# Minibinder variants against dynein light chain

The target was dynein light chain.

Target sequence: MSNKSYEVKNATMSDEMQRDALQSSMSDRKAVIKNADMSEEMQQDSVECATQALEKYNIEKDIAAYIKKEFDKKYNPTWHCIVGRNFGSYVTHETKHFIYFYLGQVAILLFKSG

Starting binder: QPLRDVLAEAEVRANGEVFRVSLMADTPDGTIDFRAVEEDGKLYLDIFIGETKTRLFLMDLSNQ

This is the structural model for those sequences.
Amino acid sequence: MSNKSYEVKNATMSDEMQRDALQSSMSDRKAVIKNADMSEEMQQDSVECATQALEKYNIEKDIAAYIKKEFDKKYNPTWHCIVGRNFGSYVTHETKHFIYFYLGQVAILLFKSG
Amino acid sequence: QPLRDVLAEAEVRANGEVFRVSLMADTPDGTIDFRAVEEDGKLYLDIFIGETKTRLFLMDLSNQ
Repeated sequence: MSNKSYEVKNATMSDEMQRDALQSSMSDRKAVIKNADMSEEMQQDSVECATQALEKYNIEKDIAAYIKKEFDKKYNPTWHCIVGRNFGSYVTHETKHFIYFYLGQVAILLFKSG
Repeated sequence: QPLRDVLAEAEVRANGEVFRVSLMADTPDGTIDFRAVEEDGKLYLDIFIGETKTRLFLMDLSNQ
């Protein structure tokens, strides 16, 4: 039997496609850092930046864009930010300046290209 | 070489689970690729931003 127990759907878009808002209780926004390759200061900034993004936006793409742009401004280009839910327990990374963390039910991966 | 802001999304469905990711990145040519990869009974999502690869662990496809 082939291992066709999964399927993938990809999209690249400007900003028109919106997903339903992340439903996150403010009382449940506990930060859990799963893996990091960056200074403690940058780790704290990552969490704070994500907290601000979740206060301001409720759509994953807007959250990702906010965090990436703030880090580009503070720590120089080029950062990439991945936001999602229901990820596994770990991330394998191949870049420096990397953090993978949960803020409530939201999984956030932020890393610098290079 | 100028970079382009790219928003990309992927959805992986496996064993009744749905994994969604949204990515904001700058790439030289706007190239972002998502690949679902199964290795040793584990499902991963490989994300390529230009030549940079990141692998997310999604789930164990073997016996739950």

All structures and outcomes here were computed, and none was measured experimentally.

## Val18Leu and Phe19Asn

With Val18Leu and Phe19Asn in the binder's second strand, predicted binding was weaker than for the starting design. One mutation enlarged an aliphatic side chain, and the other exchanged an aromatic ring for a polar amide. Neither design could be placed reliably on the target, so contacts offered no explanation.

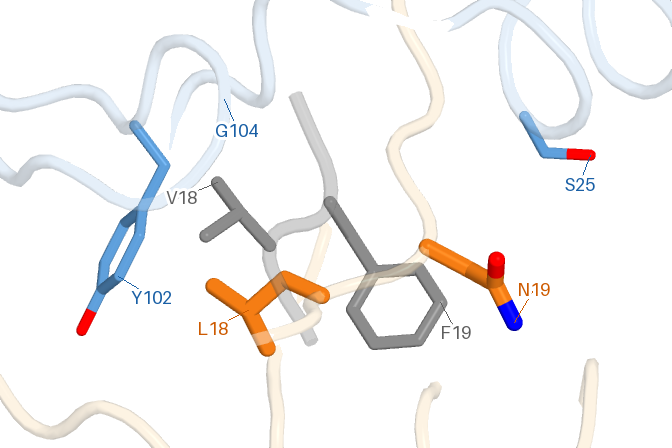
Val18Leu and Phe19Asn near target Ser25, Tyr102 and Gly104, with the earlier binder overlaid on the new placement, old side chains gray, new ones orange and target residues blue. The close-ups each come from a single predicted structure, whose polar contacts are dashed; the text follows the consensus of the predictions, so the two can differ.

## Glu9Leu and Ala25Tyr

Glu9Leu in the first strand and Ala25Tyr in the second came out behind in the prediction. The pair removed a charge and added a bulky ring, but the binding arrangement stayed uncertain, and neither mutation could be singled out.

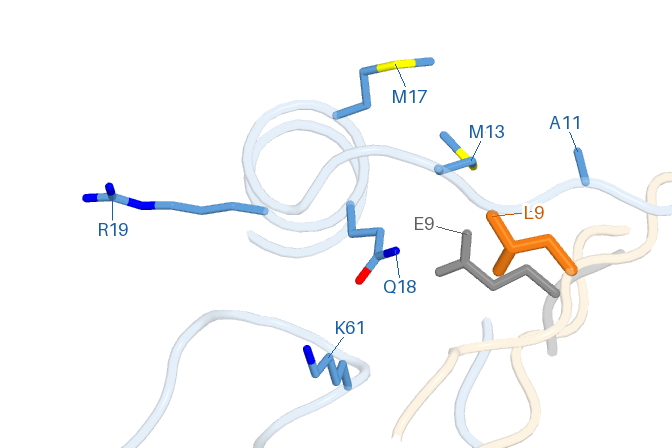
Glu9Leu with target Ala11, Met13, Arg19 and Lys61.

## Arg13Lys and Glu17Lys

Arg13Lys and Glu17Lys left predicted binding about the same. This mutant did adopt a defined placement: binder Lys13, in the first strand, lay against target Glu7 and shared a backbone hydrogen bond with it. The charge-reversed Lys17 in the binder's second strand found no consistent partner. The starting design remained the current lead.

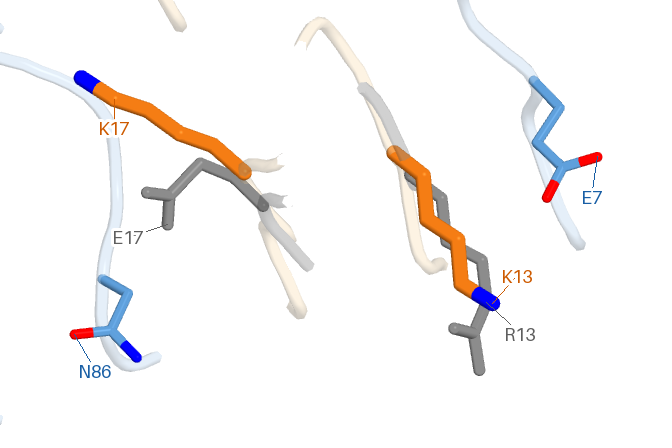
Arg13Lys and Glu17Lys with target Glu7 and Asn86.

## Leu23Arg and Lys42Arg

The mutant carrying Leu23Arg and Lys42Arg underperformed in silico. The first put a charge at a hydrophobic position in the second strand, while the other conserved a charge in the fourth. Without a dependable model of either complex, the cause remained open.

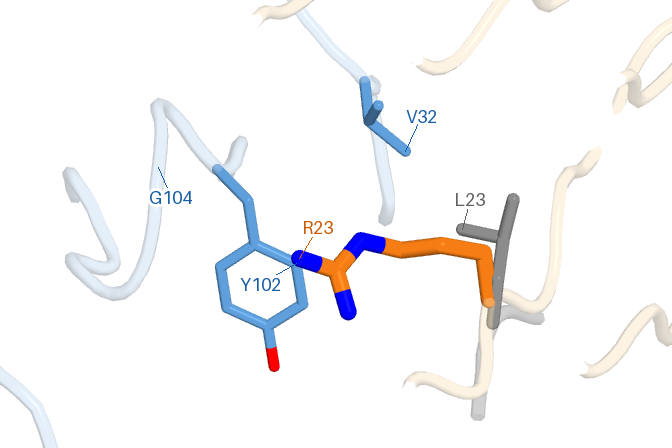
Leu23Arg near target Val32, Tyr102 and Gly104, with the earlier binder overlaid.

## Val18Tyr and Arg20Tyr

Val18Tyr with Arg20Tyr was computed to be unfavorable. The second strand gained two aromatic rings and lost a positive charge, and the binder still had no trustworthy position from which to read contacts.

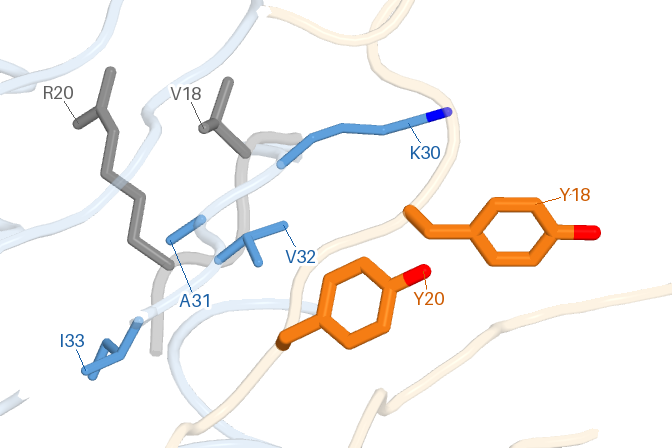
Val18Tyr and Arg20Tyr near target Lys30, Ala31, Val32 and Ile33, with the earlier binder overlaid.

## Leu56Tyr

With Leu56Tyr in the fifth strand, predicted affinity fell. A larger, more polar side chain apparently suited this position less well than leucine, although the complex was too uncertain to show why.

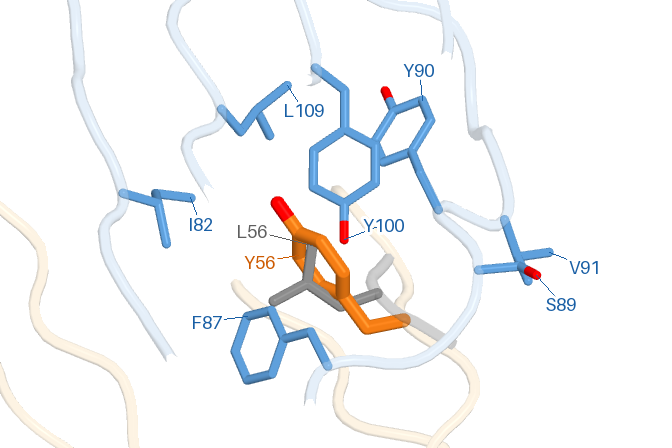
Leu56Tyr with target Ile82, Phe87, Tyr90 and Leu109.

## Glu9Arg

Glu9Arg made little difference to predicted binding and was not kept. Binder Arg9 formed a backbone hydrogen bond with target Ala11 in a well-defined complex. Such a bond does not require a particular side-chain charge, which may be why the reversal was tolerated.

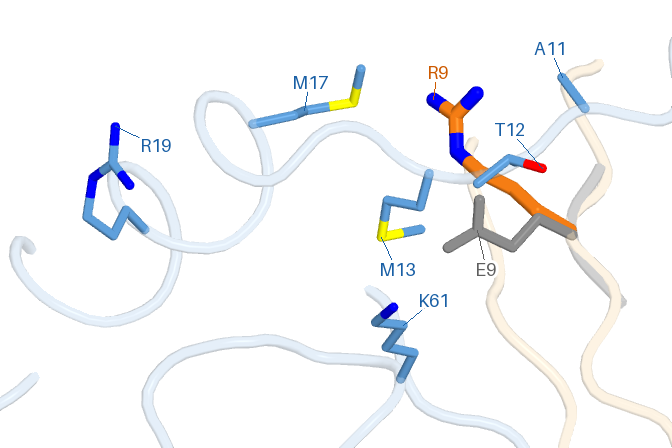
Glu9Arg with target Ala11, Met13, Arg19 and Lys61.

## Asp5Glu and Thr54Leu

Asp5Glu and Thr54Leu came out ahead in the prediction, and this mutant became the current lead. Unlike the starting design, it had a clear placement. Binder Glu5, in the first strand, only grazed target Lys68 and Lys69, while Leu54, in the binder's fifth strand, rested against target Phe111. Replacing a small polar side chain with a hydrophobic one beside that ring was a plausible source of the gain, but neither mutation was tested alone.

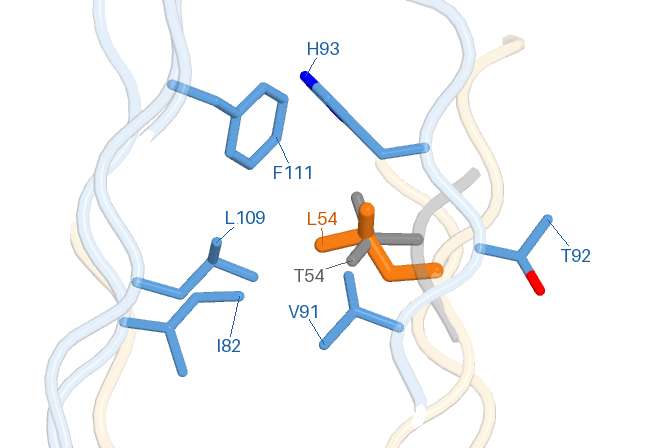
Thr54Leu with target Ile82, Val91, Leu109 and Phe111.

## Met24Phe

Met24Phe underperformed the current lead in silico. In the binder's second strand, Met24 lay against Ala64, Ala65 and Lys68 of a target helix and paired its backbone with target Cys81. Phenylalanine kept these contacts and also reached target Lys69, but binder Asp26 lost its backbone hydrogen bond to target His80. The rigid ring may have displaced the strand where flexible methionine could adapt.

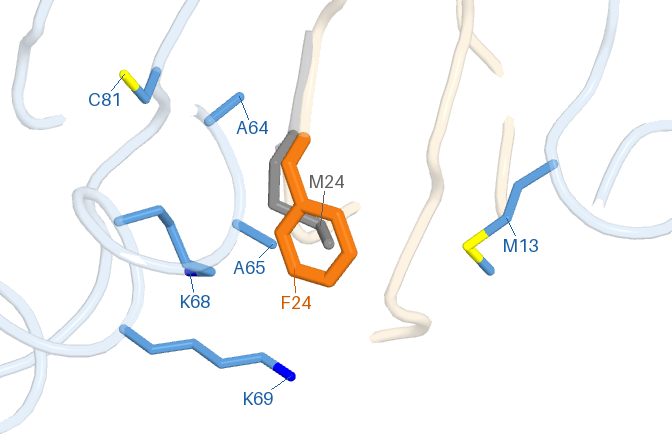
Met24Phe with target Ala64, Ala65, Lys68, Lys69 and Cys81.

## Ala10Ser

Ala10Ser in the first strand was computed to be roughly neutral. Alanine had only brushed target Lys9 and Asn10, whereas serine hydrogen-bonded to that asparagine, and binder Glu9 gained a salt bridge with target Arg19. These polar contacts may have merely repaid the cost of displacing water. Alanine was retained.

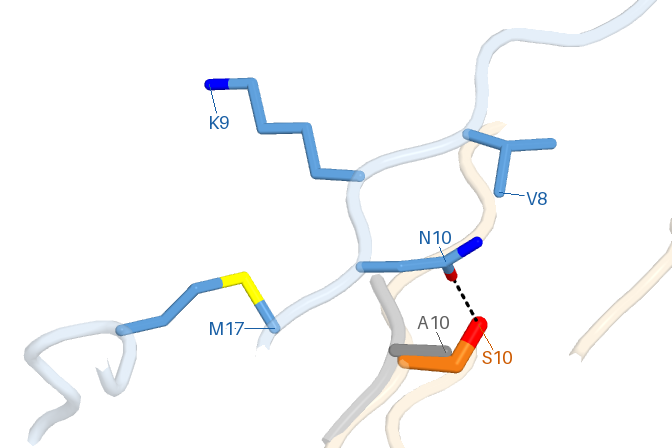
Ala10Ser with target Val8, Lys9 and Asn10.

## Arg20Lys and Ser22Leu

After Arg20Lys and Ser22Leu, both in the second strand, predicted binding was weaker. Binder Arg20 had formed a salt bridge with target Asp20 and a backbone hydrogen bond with target Arg85; lysine kept neither, despite its matching charge. Leucine preserved serine's backbone bond to target Val83 and its contact with target Glu60, but not that with Lys61.

The binder also shifted, and its Leu7, Glu9 and Glu11 lost their backbone bonds to target Met13, Ala11 and Lys9. This disruption of both strands probably mattered, though either mutation could have caused it.

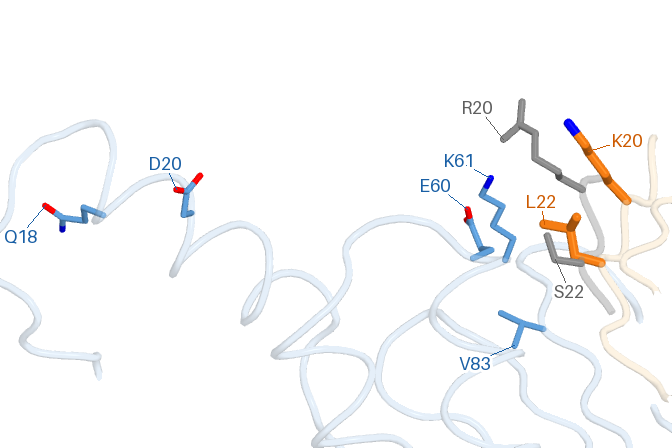
Arg20Lys and Ser22Leu with target Asp20, Glu60, Lys61 and Val83.

## Leu23Val

With Leu23Val alone, predicted affinity rose sharply, making this mutant the current lead. Both side chains touched target Ile82 from the second strand, so the visible gains lay elsewhere: binder Ile47 now met target Ile82, and binder Ile49 met target His80. Valine is smaller and favors strand geometry, and it may have let the fourth strand settle closer. The improvement came despite the loss of the backbone bond between binder Leu7 and target Met13.

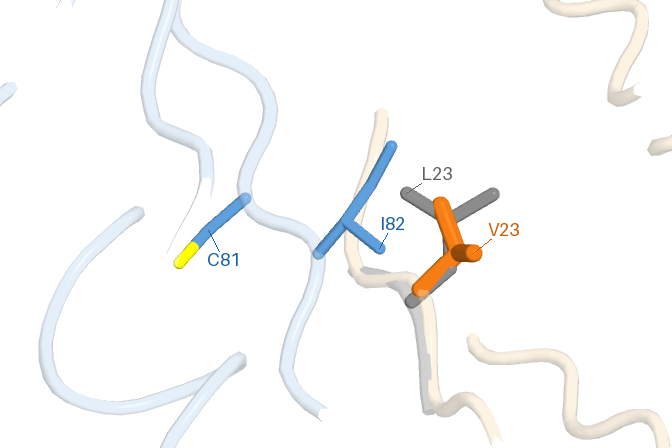
Leu23Val with target Cys81 and Ile82.

## Ile47Phe and Leu54Ile

Ile47Phe and Leu54Ile together outperformed the current lead in silico, and both were carried forward. In the fourth strand, phenylalanine kept the contact with target Ile82 while offering a broader nonpolar surface. Binder Leu54 had by then touched target Ile82, Tyr90 and Phe111; isoleucine lay against target Leu109 and Phe111. The pair may have fitted this hydrophobic patch more closely, but their contributions could not be separated.

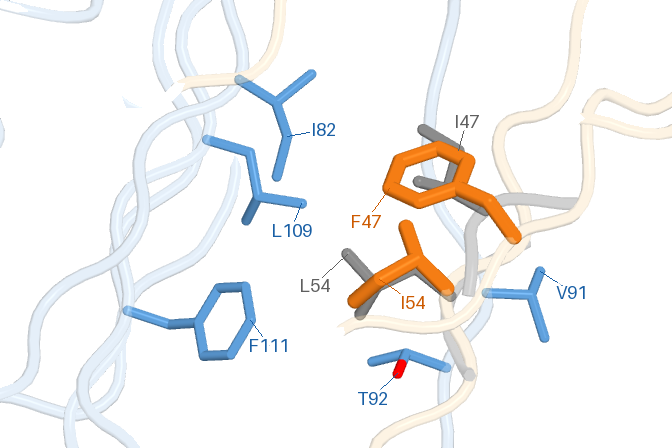
Ile47Phe and Leu54Ile near target Ile82, Leu109 and Phe111, with the earlier binder overlaid.

## Ala14Tyr and Ile49His

Ala14Tyr with Ile49His was computed to be strongly unfavorable. Binder Ala14, in the first strand, had nestled against target Tyr6, whereas its replacement made no lasting contact, perhaps for lack of room. In the fourth strand, histidine stayed against target His80 and added a hydrogen bond to it, but gave up isoleucine's contact with target Phe111. Binder Thr52 also left that ring. The new bond apparently could not offset the nonpolar packing lost across the two sites.

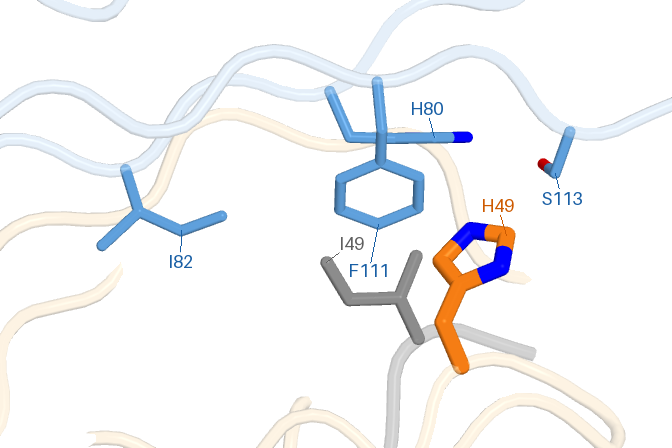
Ile49His with target His80, Ile82 and Phe111.

## Ala10Ile and Phe34Leu

The Ala10Ile and Phe34Leu mutant came out behind in the prediction. Isoleucine, like alanine, only skimmed target Val8, Lys9 and Asn10. In a binder loop, Phe34 had leaned on target Asn10, which the smaller leucine scarcely reached. Losing the ring's surface may have hurt, although that mutation was not isolated. A new backbone hydrogen bond from binder Ala36 to target Tyr6 and a contact between binder Arg55 and target Tyr90 did not compensate.

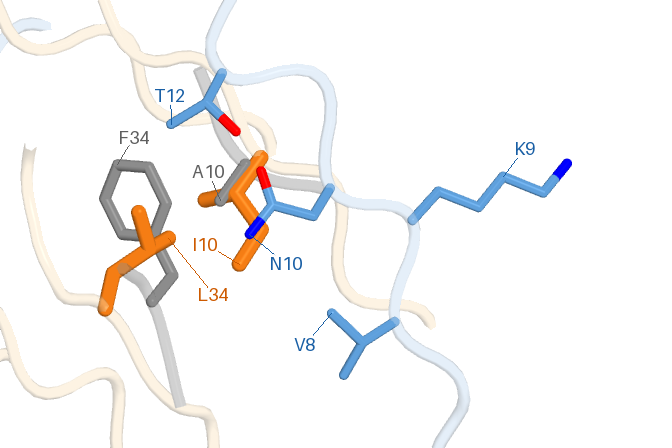
Ala10Ile and Phe34Leu with target Val8, Lys9, Asn10 and Thr12.

## Leu7Phe and Asp26Tyr

With Leu7Phe and Asp26Tyr, predicted affinity fell steeply. In the current lead, Leu7 again shared a backbone bond with target Met13 and touched target Lys61, and phenylalanine did likewise. Tyrosine at binder position 26 kept the contacts with target Thr78 and His80, but replaced a salt bridge to target Lys68 with simple packing. Elsewhere, binder Val21 gained contact with target Phe87, while binder Ser22 parted from target Lys61.

The lost salt bridge was a plausible cause, even though the aspartate had also sat near the like charge of target Asp72. A cost from Leu7Phe could not be excluded.

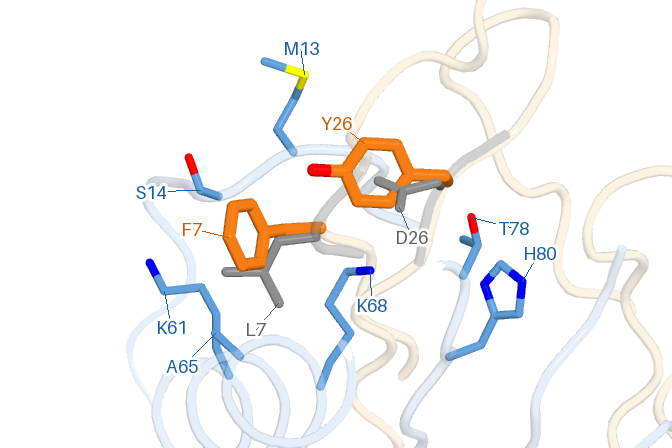
Leu7Phe and Asp26Tyr with target Met13, Lys61, Lys68, Thr78 and His80.

## Asp5Glu, Leu23Val, Ile47Phe and Thr54Ile

The best design overall carried Asp5Glu, Leu23Val, Ile47Phe and Thr54Ile, the last reached by way of leucine. Its interface was modelled with confidence, and its predicted binding was far stronger than that of the starting design.

Final binder: QPLREVLAEAEVRANGEVFRVSVMADTPDGTIDFRAVEEDGKLYLDFFIGETKIRLFLMDLSNQ

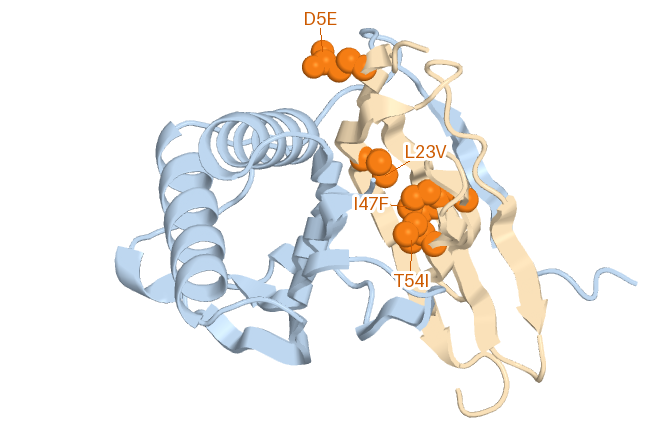
The whole final complex, with the target pale blue, the binder pale orange and side chains that differ from the start as orange spheres.

## What the predictions favored

The predictions favored a binder held by backbone pairing along three strands. Binder Leu7, Glu9, Glu11 and Arg13 paired with target Met13, Ala11, Lys9 and Glu7; binder Ser22 and Met24 with target Val83 and Cys81; and binder Arg55 and Phe57 with target Val91, Gly88 and Ser89.

Over target His80, Ile82, Leu109 and Phe111, they favored hydrophobic side chains of suitable size. Compact valine at binder position 23 had the clearest support, accompanied by phenylalanine at 47 and branched aliphatic residues at 49 and 54. Against the target helix, flexible methionine at binder position 24 was preferred to phenylalanine.

Paired mutations suggested, less firmly, keeping the binder's small Ala14 and Ser22, its aromatic Phe34, and its Arg20 and Asp26 for their charge pairing with target Asp20 and Lys68. The predictions argued against bulky rings at binder positions 24 and 56, and possibly at 14 and 26, and against trading nonpolar packing for a hydrogen bond. Extra contacts alone did not ensure stronger predicted binding.